Glu57 on the target is the residue to watch. It is an acid on a helix, and in the starting antibody two light-chain arginines, Arg31 and Arg94, both form salt bridges with it. The target is holo-[acyl-carrier-protein] synthase from Clostridiales bacterium UBA8960, an enzyme that attaches the phosphopantetheine arm to acyl carrier proteins. Everything below, structures and outcomes alike, is a structure model's prediction and has not been tested in the laboratory.

Target sequence: MFEEKGNNLQTIAGNFAAKEAISKSLGLGIRGYNFKDIEILRNSLGKPIVNTYNNLEQICIQYSVLEIKVSISHSDNYAVANAITITT

Starting heavy and light variable domains: VH: QVQLQESGPGLVKPSETLSLTCAVSGYSISDEFDWGWIRQPPGKGLEWIGSINPIGITNYNPSLKSRVTISVDTSKNQFSLKLSSVTAADTAVYYCAGQGIDIIGFENWGQGTLVTVSS VL: QSVLTQPPSVSAAPGQKVTISCSGSSSNIGRLGVSWYQQLPGTAPKRLIYDNNKRPSGIPDRFSGSKSGTSATLGITGLQTGDEADYYCGTTDRSSGKVFGGGTKLEIK

In silico complex, binder last:
Amino acid sequence: MFEEKGNNLQTIAGNFAAKEAISKSLGLGIRGYNFKDIEILRNSLGKPIVNTYNNLEQICIQYSVLEIKVSISHSDNYAVANAITITT
Amino acid sequence: QVQLQESGPGLVKPSETLSLTCAVSGYSISDEFDWGWIRQPPGKGLEWIGSINPIGITNYNPSLKSRVTISVDTSKNQFSLKLSSVTAADTAVYYCAGQGIDIIGFENWGQGTLVTVSS
Amino acid sequence: QSVLTQPPSVSAAPGQKVTISCSGSSSNIGRLGVSWYQQLPGTAPKRLIYDNNKRPSGIPDRFSGSKSGTSATLGITGLQTGDEADYYCGTTDRSSGKVFGGGTKLEIK
């Protein structure tokens, strides 16, 4: 997935913006997790899917996070992302 | 520097509720820790019972969930365990412990208190 | 019945090295970090390793941790008689919550 879009600067910038938006949507402050703990994939319909790993996954479990939804948009010079965290 | 101490009755009758309190000193209980209870039957391994996070969300071991309540009293800097409908299988050393919300692993443990379930 | 499987015992002579394994699954070790605990006889567990391979302050560097796939390993070098204890791995599983291995008794001969 990364390799299919991976060297395109817009794709890389979009993934970075998305990871930042996801971190903010969790509302937990900055704590010992990093952007490698967030993976953004696309399902067969092209919809972004957010997976969490390591310390971030544990935080999600502890805070009853059900799903993180993300949207990504690009311009020639910028990428913008928004994220919403859904809890039980 | 952070210290945890369990307290409560060491003997509980079958079918009653086991009730323990953990006093936390050297750290505010409302700060960035997940506060948990772990038990160890004599001669056996460790079993996580449940935890409560800084905003009051509880997580429980699914095998015990129907019988467990964990709560916090911020005015006393304490958190507690209630385990209802106990049997002899609930005889164990009970530990309270703290885990930073951003790490894997309980870093501070109480000394443990033995609770025996017996008539 | 532990979600995480450890050997029940290991043994070695003073000054030697041992490793203790912890086998899990993709829903726990394969996705989340691993911690290790030492429990000396009659005492509470003490954390040796967190986040797979990090040592808390005060833990000597002869204790090490690693993780590969769905398995984790605690390494102890320069064994001392004071290392005789039970050792537990721990992690989180989304369905089971916080889980521990069954424990490994280390005997120093």
């Amino acid at each position: 997935m990364f390799e299919e879009k991976g060297n395109n600067l817009q794709t890389i910038a979009g993934n970075f913006a998305a990871k930042e938006a996801i971190s903010k949507s969790l509302g937990l402050g900055i704590r010992g997790y990093n952007f490698k703990d967030i993976e953004i994939l696309r399902n067969s319909l092209g919809k972004p899917i957010v997976n969490t790993y390591n310390n971030l996954e544990q935080i999600c479990i502890q805070y009853s996070v059900l799903e993180i939804k993300v949207s990504i948009s690009h311009s020639d010079n910028y990428a913008v992302a928004n994220a919403i965290t859904i809890t039980t | 520097q952070v210290q945890l101490q369990e307290s409560g009755p060491g003997l509980v009758k079958p079918s009653e509720t086991l009730s323990l309190t953990c006093a936390v000193s050297g750290y505010s209980i409302s700060d960035e820790f997940d506060w948990g209870w772990i038990r160890q039957p004599p001669g056996k391994g460790l079993e996580w019972i449940g935890s409560i996070n800084p905003i009051g969300i509880t997580n429980y071991n699914p095998s015990l969930k129907s019988r467990v309540t964990i709560s916090v009293d911020t005015s006393k800097n304490q958190f507690s365990l209630k385990l209802s409908s106990v049997t002899a299988a609930d005889t164990a050393v009970y530990y309270c412990a703290g885990q930073g919300i951003d790490i894997i692993g309980f870093e501070n443990w109480g000394q443990g208190t033995l609770v025996t379930v017996s008539s | 019945q532990s979600v995480l499987t450890q050997p029940p015992s290991v043994s070695a002579a003073p000054g030697q090295k041992v490793t203790i394994s912890c086998s899990g699954s993709s829903s726990n070790i394969g996705r989340l970090g691993v911690s290790w605990y030492q429990q000396l006889p009659g005492t509470a567990p003490k954390r040796l390793i967190y986040d797979n391979n990090k040592r808390p302050s005060g833990i000597p560097d002869r204790f090490s941790g690693s993780k590969s796939g769905t398995s984790a390993t605690l390494g102890i070098t320069g064994l001392q008689t004071g290392d005789e204890a039970d050792y537990y791995c721990g992690t989180t599983d989304r369905s089971s919550g916080k889980v521990f291995g069954g424990g490994t008794k280390l005997e120093i001969k």

Residues are numbered sequentially along each chain as shown, not by an antibody scheme. Around Glu57 lie Gln58, Ile61, Gln62 and Tyr63, the strand residues Thr52 and Tyr53, and a loop containing Arg31 and Gly32. The heavy chain mostly covers Arg31, Gln62 and Tyr63, while the light chain covers Glu57 and its neighbors. Each candidate below makes one or more swaps in the baseline, the best design so far.

## Heavy I101L, light R31S, light T92Y

What happens when heavy Ile101, in CDR-H3, becomes leucine, light Arg31, in CDR-L1, becomes serine, and light Thr92, in CDR-L3, becomes tyrosine?

Prediction: the candidate is computed to be unfavorable, and the baseline stays. Heavy Ile101 makes only slight contact with the target, but light Arg31 does a lot: its side chain hydrogen-bonds to the backbone of Thr52, lies against Tyr53 and pairs with Glu57, while its backbone bonds to that of Asn54. Light Thr92 hydrogen-bonds to Gln58 and rests on Ile61. The model gives no reliable placement for the new residues. A likely factor is that serine has no charge to offer Glu57, though the three swaps cannot be separated.

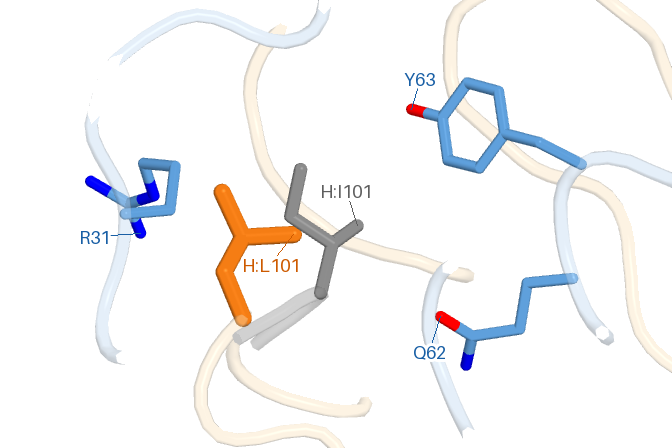
Heavy I101L laid onto the earlier design's pose, near target Arg31, Gln62 and Tyr63, with the old side chain gray, the new one orange and the target blue. These views use one predicted model apiece and draw its polar contacts as dashes; a bond that most other predictions lack is treated as absent in the text.

## Light G33H

Light Gly33 sits in CDR-L1 and has no steady contact with the target. Does a histidine there change anything?

Prediction: this candidate comes out ahead, and light His33 joins the baseline. The new side chain packs against Asn54 of the target, and heavy Ile104 gains contact with Asn55. Since this is the only swap, the gain belongs to it. The probable reason is size: histidine offers a polar ring where glycine has no side chain at all.

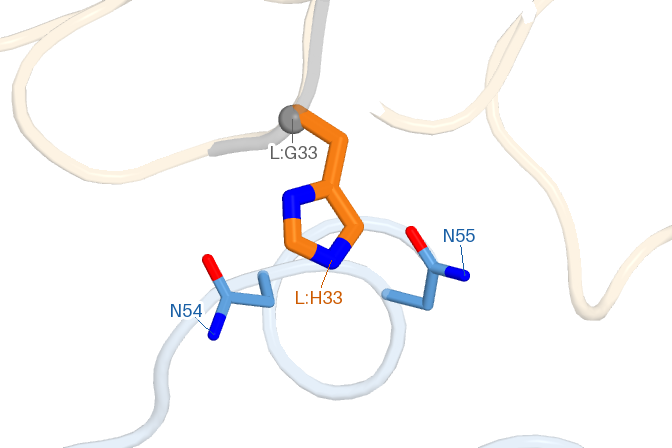
Light G33H beside target Asn54 and Asn55.

## Heavy I101M, light L32S, light R94N

Three positions change together: heavy Ile101 in CDR-H3 to methionine, light Leu32 in CDR-L1 to serine, and light Arg94 in CDR-L3 to asparagine. Can the interface absorb that?

Prediction: the swaps are predicted to weaken binding by a wide margin, so none is kept. In the baseline, light Leu32 packs on Glu57 and Gln58, light Arg94 forms a salt bridge with Glu57, and heavy Ile101 touches the target only lightly. No trustworthy new contacts can be read for the candidate. Asparagine is neutral and cannot replace the salt bridge, which may be part of the cost.

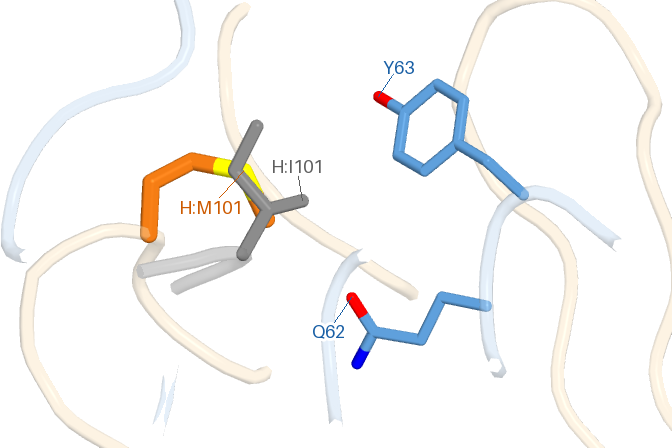
Heavy I101M laid onto the earlier design's pose, near target Gln62 and Tyr63.

## Heavy D34Y, heavy D102K

Two heavy-chain aspartates are replaced, Asp34 in CDR-H1 by tyrosine and Asp102 in CDR-H3 by lysine. What becomes of a site that includes the basic Arg31?

Prediction: the pair is predicted to strengthen binding, and both swaps enter the baseline. Asp34 both hydrogen-bonds to and packs on Gln62; Tyr34 keeps only the packing. Asp102 loses its packing on Arg31 and Gly32, but residue 102 still uses its backbone to hydrogen-bond to Asn55. Elsewhere, heavy Gln99 gains a hydrogen bond to Gln58 and heavy Ile101 now packs on Arg31 and Gly32, while heavy Asn59 loses its bond to the Gln62 backbone and heavy Ile104 its contact with Asn55. This mixed ledger does not explain the gain, nor say which swap supplies it.

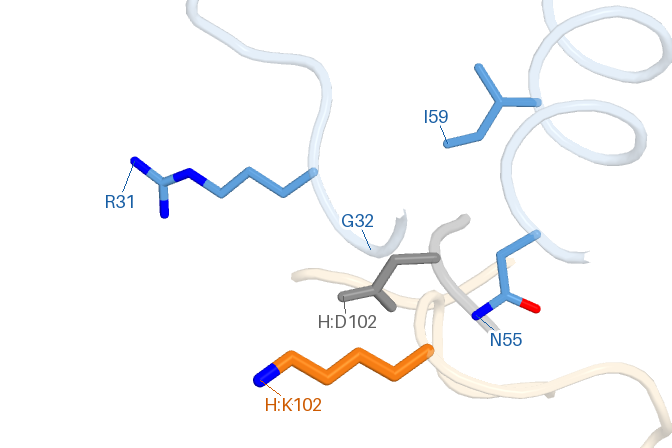
Heavy D102K near target Arg31, Gly32, Asn55 and Ile59.

## Heavy Y34N, heavy I103L, light R31I

Suppose heavy Tyr34, in CDR-H1, becomes asparagine, heavy Ile103, in CDR-H3, becomes leucine, and light Arg31 becomes isoleucine. Does the design hold?

Prediction: it falls far behind, and the baseline is unchanged. The contacts at stake are the packing of Tyr34 on Gln62, a hydrogen bond from the backbone of Ile103 to Gln58, and the whole set made by light Arg31, including its salt bridge with Glu57. The candidate has no dependable pose to compare. Isoleucine, being uncharged, cannot make that salt bridge, which may contribute.

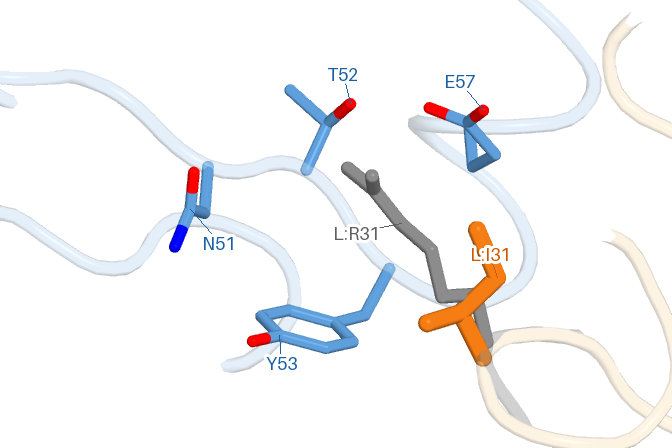
Light R31I laid onto the earlier design's pose, near target Asn51, Thr52, Tyr53 and Glu57.

## Heavy S51R, heavy I103T

Heavy Ser51, in CDR-H2, makes only a slight touch on Gln62. Is there profit in a long arginine there, with I103T alongside in CDR-H3?

Prediction: the candidate is computed to be strongly unfavorable, so Ser51 and Ile103 remain. Yet Arg51 does make new contacts, hydrogen-bonding to Gln58 and Gln62 and packing on Gln58. Thr103 keeps the backbone hydrogen bond to Gln58, and the backbone of heavy Ile57 gains one to Gln62. In exchange, heavy Asn53 leaves Tyr63 and heavy Ile101 leaves Arg31 and Gly32. Perhaps the bulky arginine displaces its neighbors; new hydrogen bonds alone do not guarantee a better result.

## Heavy Y34H, heavy S51I

Would histidine serve in place of heavy Tyr34, with isoleucine at heavy 51?

Prediction: the two swaps come out behind, and neither is adopted. His34 trades the packing of Tyr34 on Gln62 for a hydrogen bond to the same residue. Ile51 touches Gln62 as lightly as Ser51 does. Histidine's smaller ring may cover less of Gln62, but the swap at 51 could matter too.

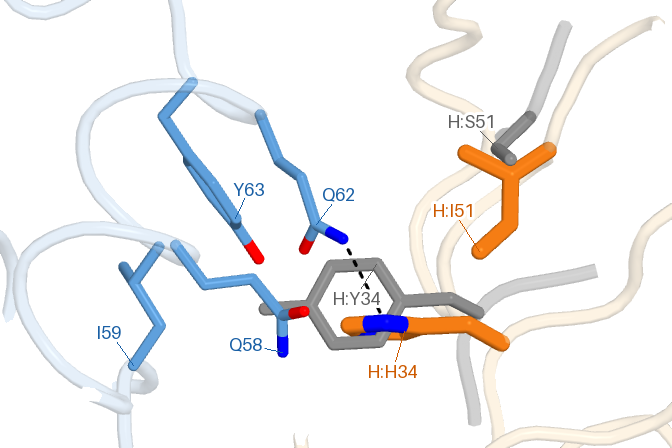
Heavy Y34H and heavy S51I near target Gln58, Ile59, Gln62 and Tyr63.

## Heavy I57V, light R31I

Heavy Ile57, in CDR-H2, loses one carbon to become valine, and light Arg31 again becomes isoleucine, this time with a different partner. What follows?

Prediction: binding is predicted to weaken greatly, and the baseline stands. Ile57 only grazes Gln62 and Tyr63 here, whereas light Arg31 holds the Thr52 backbone, Tyr53, Asn54 and Glu57. No firm placement emerges for either new residue. The lost positive charge opposite Glu57 is the more obvious suspect, though the pair is not separated.

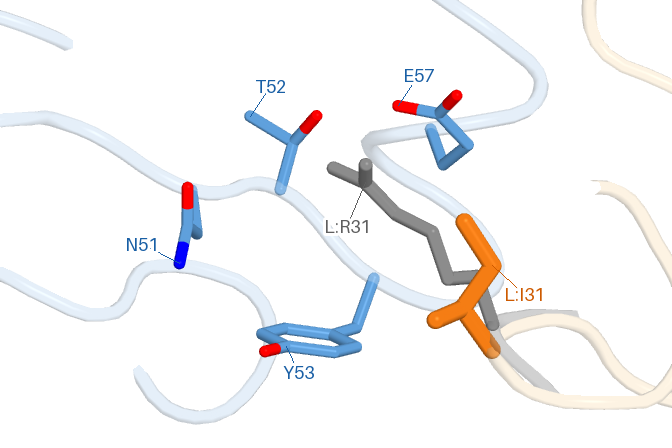
Light R31I laid onto the earlier design's pose, near target Asn51, Thr52, Tyr53 and Glu57.

## Heavy P54A, heavy I104R

Heavy Pro54, in CDR-H2, becomes alanine, while heavy Ile104, in CDR-H3, becomes arginine. Is a charge welcome at 104?

Prediction: the candidate lands far behind, and both original residues stay. Pro54 merely brushes Tyr63, but Ile104 packs on Asn54 and Gln58. The new side chains have no reliable position in the model. A long, charged arginine probably fits poorly where a compact, greasy side chain packs.

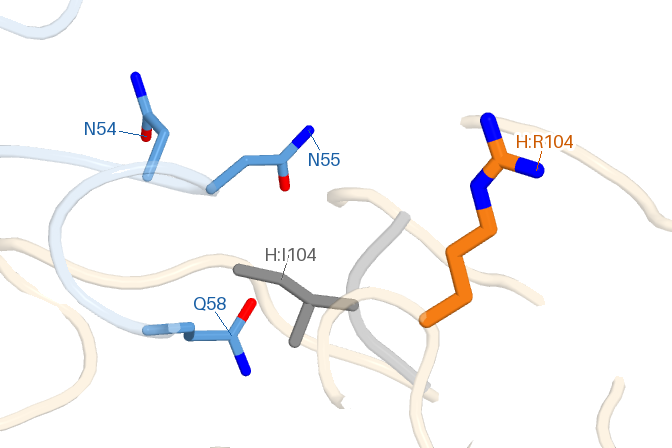
Heavy I104R near target Asn54, Asn55 and Gln58.

## Heavy I55R, heavy I103V, light T92S

Now heavy Ile55, in CDR-H2, becomes arginine, with two milder swaps: I103V in CDR-H3 and light T92S in CDR-L3. Does giving up a greasy residue near Tyr63 pay?

Prediction: the trio is computed to be favorable, and all three swaps are carried forward. Ile55 packs on Tyr63; Arg55 only skims Gly29, Ile30 and Tyr63. Val103 keeps the backbone hydrogen bond to Gln58, and Ser92 touches Gln58 and Ile61 more loosely than Thr92 packs on Ile61. The gains are elsewhere: heavy Tyr34 packs on Gln58, the backbone of heavy Ser51 hydrogen-bonds to Gln62, and heavy Asn53 hydrogen-bonds to Tyr63. The swapped residues' own contacts do not account for the improvement.

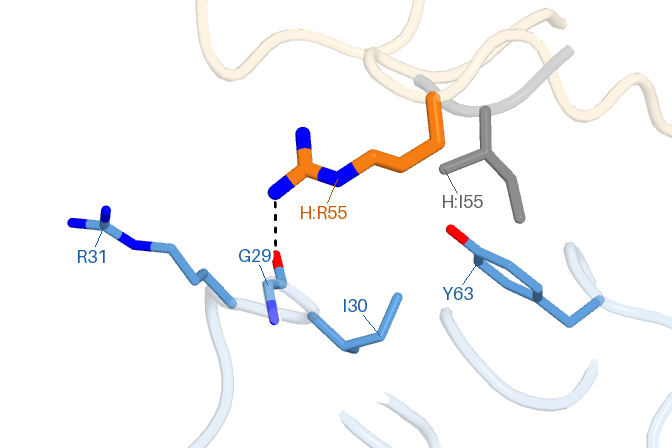
Heavy I55R near target Gly29, Ile30, Arg31 and Tyr63.

## Light L32R

Light Leu32, in CDR-L1, lies close to the acidic Glu57. Could an arginine do better there?

Prediction: this single swap is predicted to weaken binding severely, so Leu32 stays. Leu32 packs on Glu57, Gln58 and Ile61, and the model finds no reliable replacement for those contacts. Opposite charge alone does not rescue the swap, probably because a large charged side chain is a poor substitute for leucine's greasy packing.

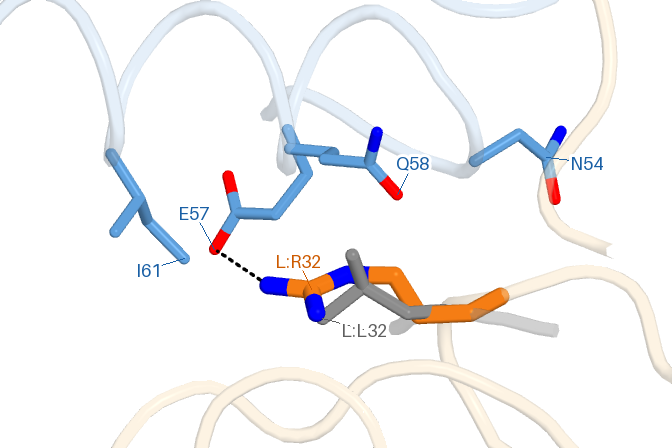
Light L32R near target Asn54, Glu57, Gln58 and Ile61.

## Light R94A

What does light Arg94, in CDR-L3, contribute? Cutting it back to alanine asks directly.

Prediction: the candidate comes out far behind, and Arg94 is retained. In the baseline it forms a salt bridge with Glu57, hydrogen-bonds to Thr52 and to the backbone of Val65, and packs on Ile61. Ala94 only grazes Asn55, and the whole antibody settles in a different pose. With nothing else changed, the loss traces to this position; alanine has neither the charge nor the reach for those contacts.

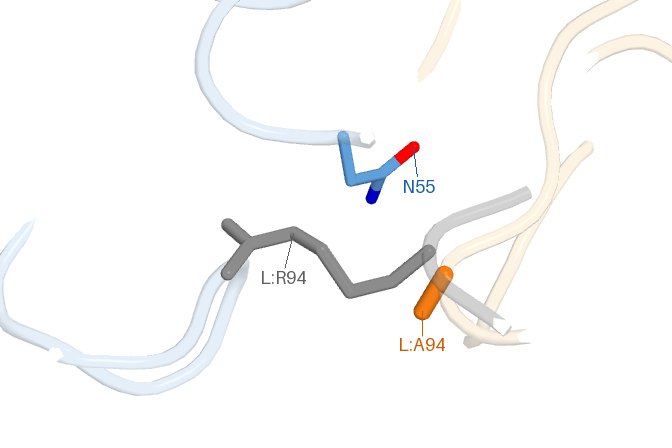
Light R94A near target Asn55, with the old binder laid onto the new pose.

## Heavy Q99T, light R31Y

Can an aromatic residue stand in for light Arg31, while heavy Gln99, in CDR-H3, shrinks to threonine?

Prediction: the pair is computed to be very unfavorable, and the baseline holds. Gln99 hydrogen-bonds to Gln58. Light Arg31 still bonds to the Thr52 backbone, packs on Tyr53 and links to Asn54 backbone to backbone, although its salt bridge with Glu57 is absent from this baseline's pose. No dependable contacts replace these. Tyrosine lacks arginine's positive charge, but the share owed to each swap is unknown.

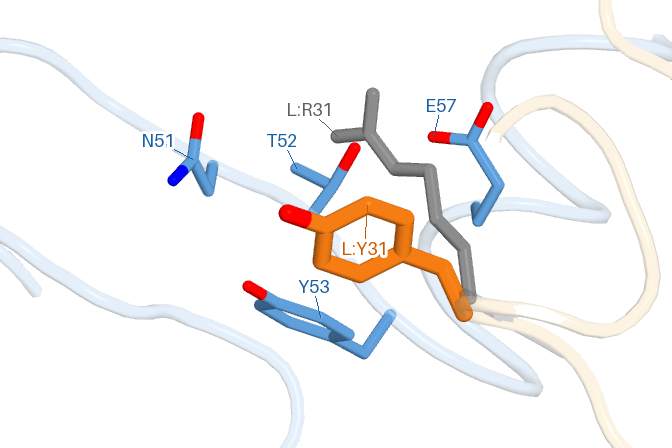
Light R31Y laid onto the earlier design's pose, near target Asn51, Thr52, Tyr53 and Glu57.

## Heavy R55V, heavy N59H

Heavy Arg55 returns to a greasy residue, valine, and heavy Asn59, also in CDR-H2, becomes histidine. Which way does the balance tip?

Prediction: toward weaker binding, so neither swap is kept. Val55 packs on Tyr63, where Arg55 only skims it along with Gly29 and Ile30. His59 packs on Ile61 and Gln62 just as Asn59 does. The one listed loss is the hydrogen bond from heavy Asn53 to Tyr63, which is thin evidence for a cause.

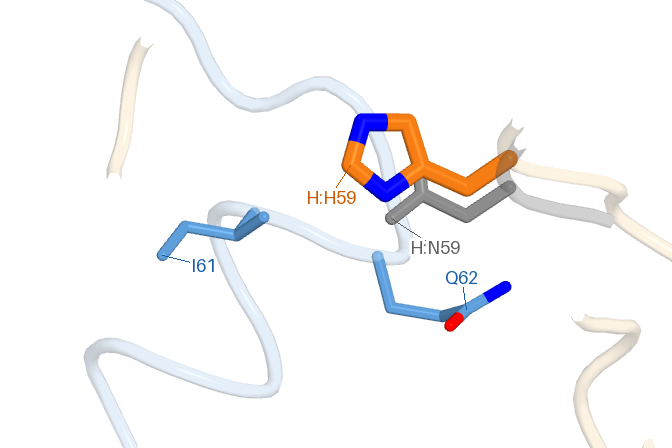
Heavy N59H near target Ile61 and Gln62.

## Heavy E32D, light K98T

Heavy Glu32, in CDR-H1, becomes aspartate, the same charge on a shorter arm, and light Lys98, in CDR-L3, becomes threonine. Does such a small change register?

Prediction: it does, as the candidate comes out ahead and both swaps join the baseline. Glu32 only brushes Arg31 in the previous pose, while Asp32 forms a salt bridge with it. Thr98 gives up the hydrogen bond Lys98 makes to Gln58, but light Ser92 now makes one. Heavy Asn53 gains a bond to the Gln62 backbone and heavy Arg55 packs on Tyr63, while heavy Tyr34 loses its packing on Gln58 and heavy Ser51 its backbone bond to Gln62. The new pairing of opposite charges is a plausible source of the gain, not a proven one.

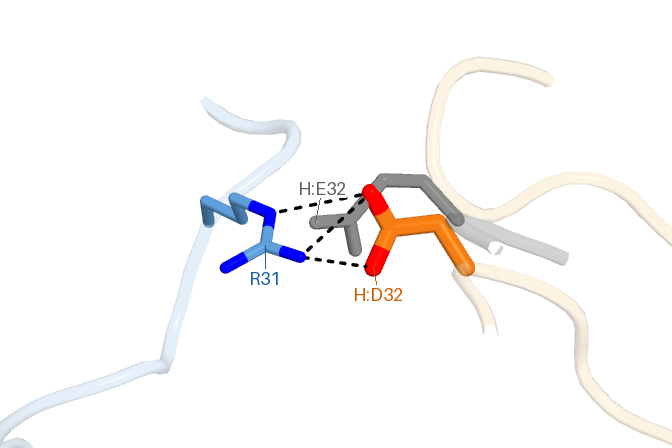
Heavy E32D near target Arg31.

## Heavy D32I, heavy R55I

What if both heavy-chain charges facing this loop, Asp32 and Arg55, become isoleucine?

Prediction: the double swap is predicted to weaken binding strongly, and both charges stay. Ile32 has no steady contact, so the salt bridge with Arg31 is gone. Ile55 still packs on Tyr63 but drops the contact with Ile30 and the hydrogen bond to the Leu28 backbone. Light Arg31 regains its salt bridge with Glu57, which does not make up the difference. Isoleucine cannot pair with a charged arginine, a likely part of the cost.

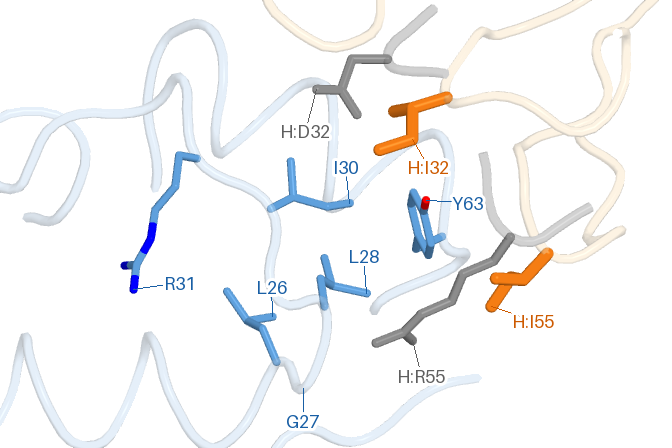
Heavy R55I and heavy D32I near target Leu26, Gly27, Leu28, Ile30, Arg31 and Tyr63.

## Heavy Y34S, light L32E, light D93G

Heavy Tyr34 shrinks to serine, light Leu32 becomes glutamate, and light Asp93, in CDR-L3, becomes glycine. How does the site respond?

Prediction: the candidate is computed to be highly unfavorable, leaving the baseline as it was. Tyr34 packs on Gln62, Leu32 on Glu57 and Gln58, and Asp93 barely meets Ile61. The model offers no reliable new arrangement. Glutamate at light 32 would bring a negative charge toward Glu57, so repulsion may contribute.

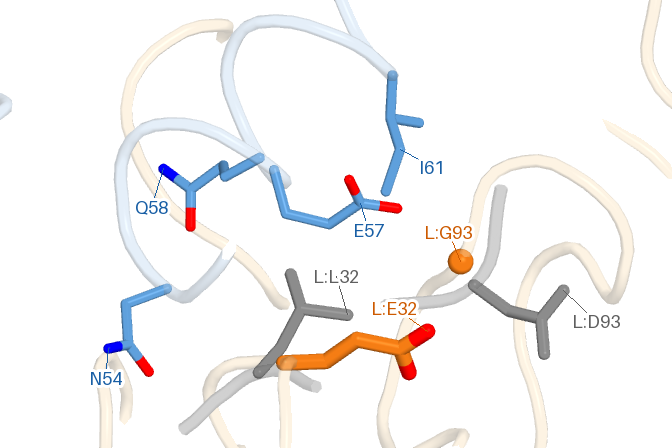
Light L32E and light D93G near target Asn54, Glu57, Gln58 and Ile61.

## Heavy S51K, heavy I57M, heavy K102L

Three heavy-chain swaps come together: lysine at 51 and methionine at 57, both in CDR-H2, and leucine at 102 in CDR-H3. Do they cooperate?

Prediction: they finish far behind, and none is adopted. Lys51 packs on Gln62, Met57 exchanges packing on Tyr63 for a backbone hydrogen bond to Gln62, and Leu102 keeps the backbone bond to Asn55. Meanwhile, the salt bridge between heavy Asp32 and Arg31 disappears, and heavy Asn53 loses both its bond to the Gln62 backbone and its packing on Tyr63. A larger residue at 51 may crowd its neighbors, but the trio cannot be untangled.

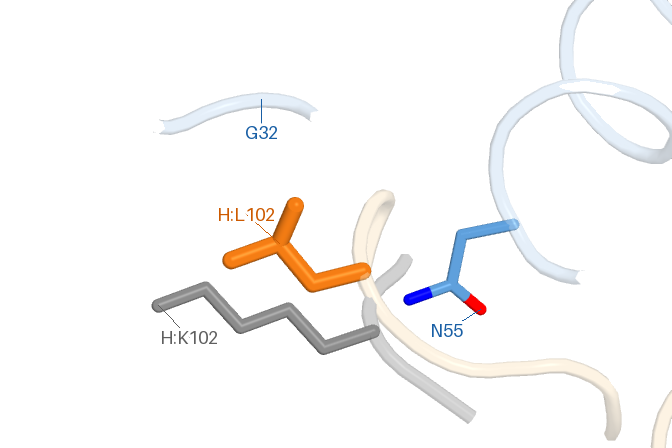
Heavy K102L near target Gly32 and Asn55.

The best design overall is therefore the baseline formed with heavy E32D and light K98T. It also carries heavy D34Y, I55R, D102K and I103V, and light G33H and T92S. It is predicted to bind far better than the start, with moderate confidence in its interface.

Final heavy and light variable domains: VH: QVQLQESGPGLVKPSETLSLTCAVSGYSISDDFYWGWIRQPPGKGLEWIGSINPRGITNYNPSLKSRVTISVDTSKNQFSLKLSSVTAADTAVYYCAGQGIKVIGFENWGQGTLVTVSS VL: QSVLTQPPSVSAAPGQKVTISCSGSSSNIGRLHVSWYQQLPGTAPKRLIYDNNKRPSGIPDRFSGSKSGTSATLGITGLQTGDEADYYCGTSDRSSGTVFGGGTKLEIK

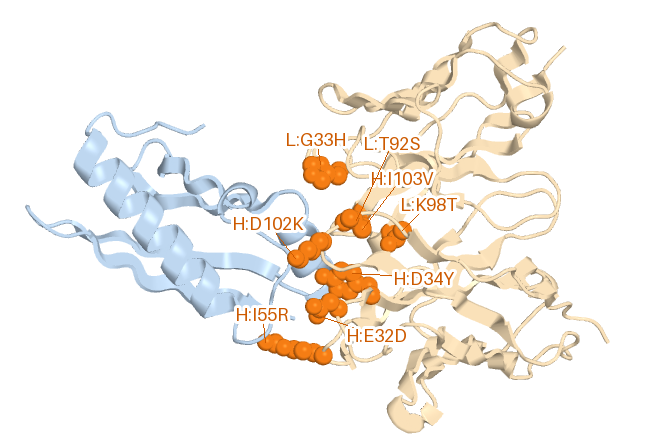
The whole final complex, with the target pale blue, the binder pale orange and the side chains that differ from the start shown as orange spheres.

## What this target wants from a binder

The predictions favor a light chain that meets Glu57 with arginine and packs beside it with leucine. Light Arg94 has the clearest support, since alanine alone is very costly. Light Leu32 is nearly as clear: arginine alone fails badly, and serine and glutamate appear only in losing combinations. Light Arg31 looks important, as serine, isoleucine and tyrosine all lose there, but always in company. Light 33 favors histidine against Asn54, shown by a single swap.

On the heavy chain, position 32 favors a short acid facing Arg31, and position 34 favors tyrosine on Gln62 over asparagine, histidine or serine. Position 55 favors arginine over valine or isoleucine, and Ile104 is best left greasy against Asn54 and Gln58. These preferences all come from combined swaps, so they are leads rather than settled rules.

The predictions also advise against filling heavy 51, where arginine, isoleucine and lysine all sit in losing candidates, and against altering Ile57, where valine and methionine do too. Heavy 102 is harder to read: lysine arrives in a winning pair and leucine in a losing trio, yet the backbone bond to Asn55 survives in both. The wider lesson is to protect the charge pairs and the close packing first, and not to count a new hydrogen bond as a gain until its effect on neighboring contacts is known.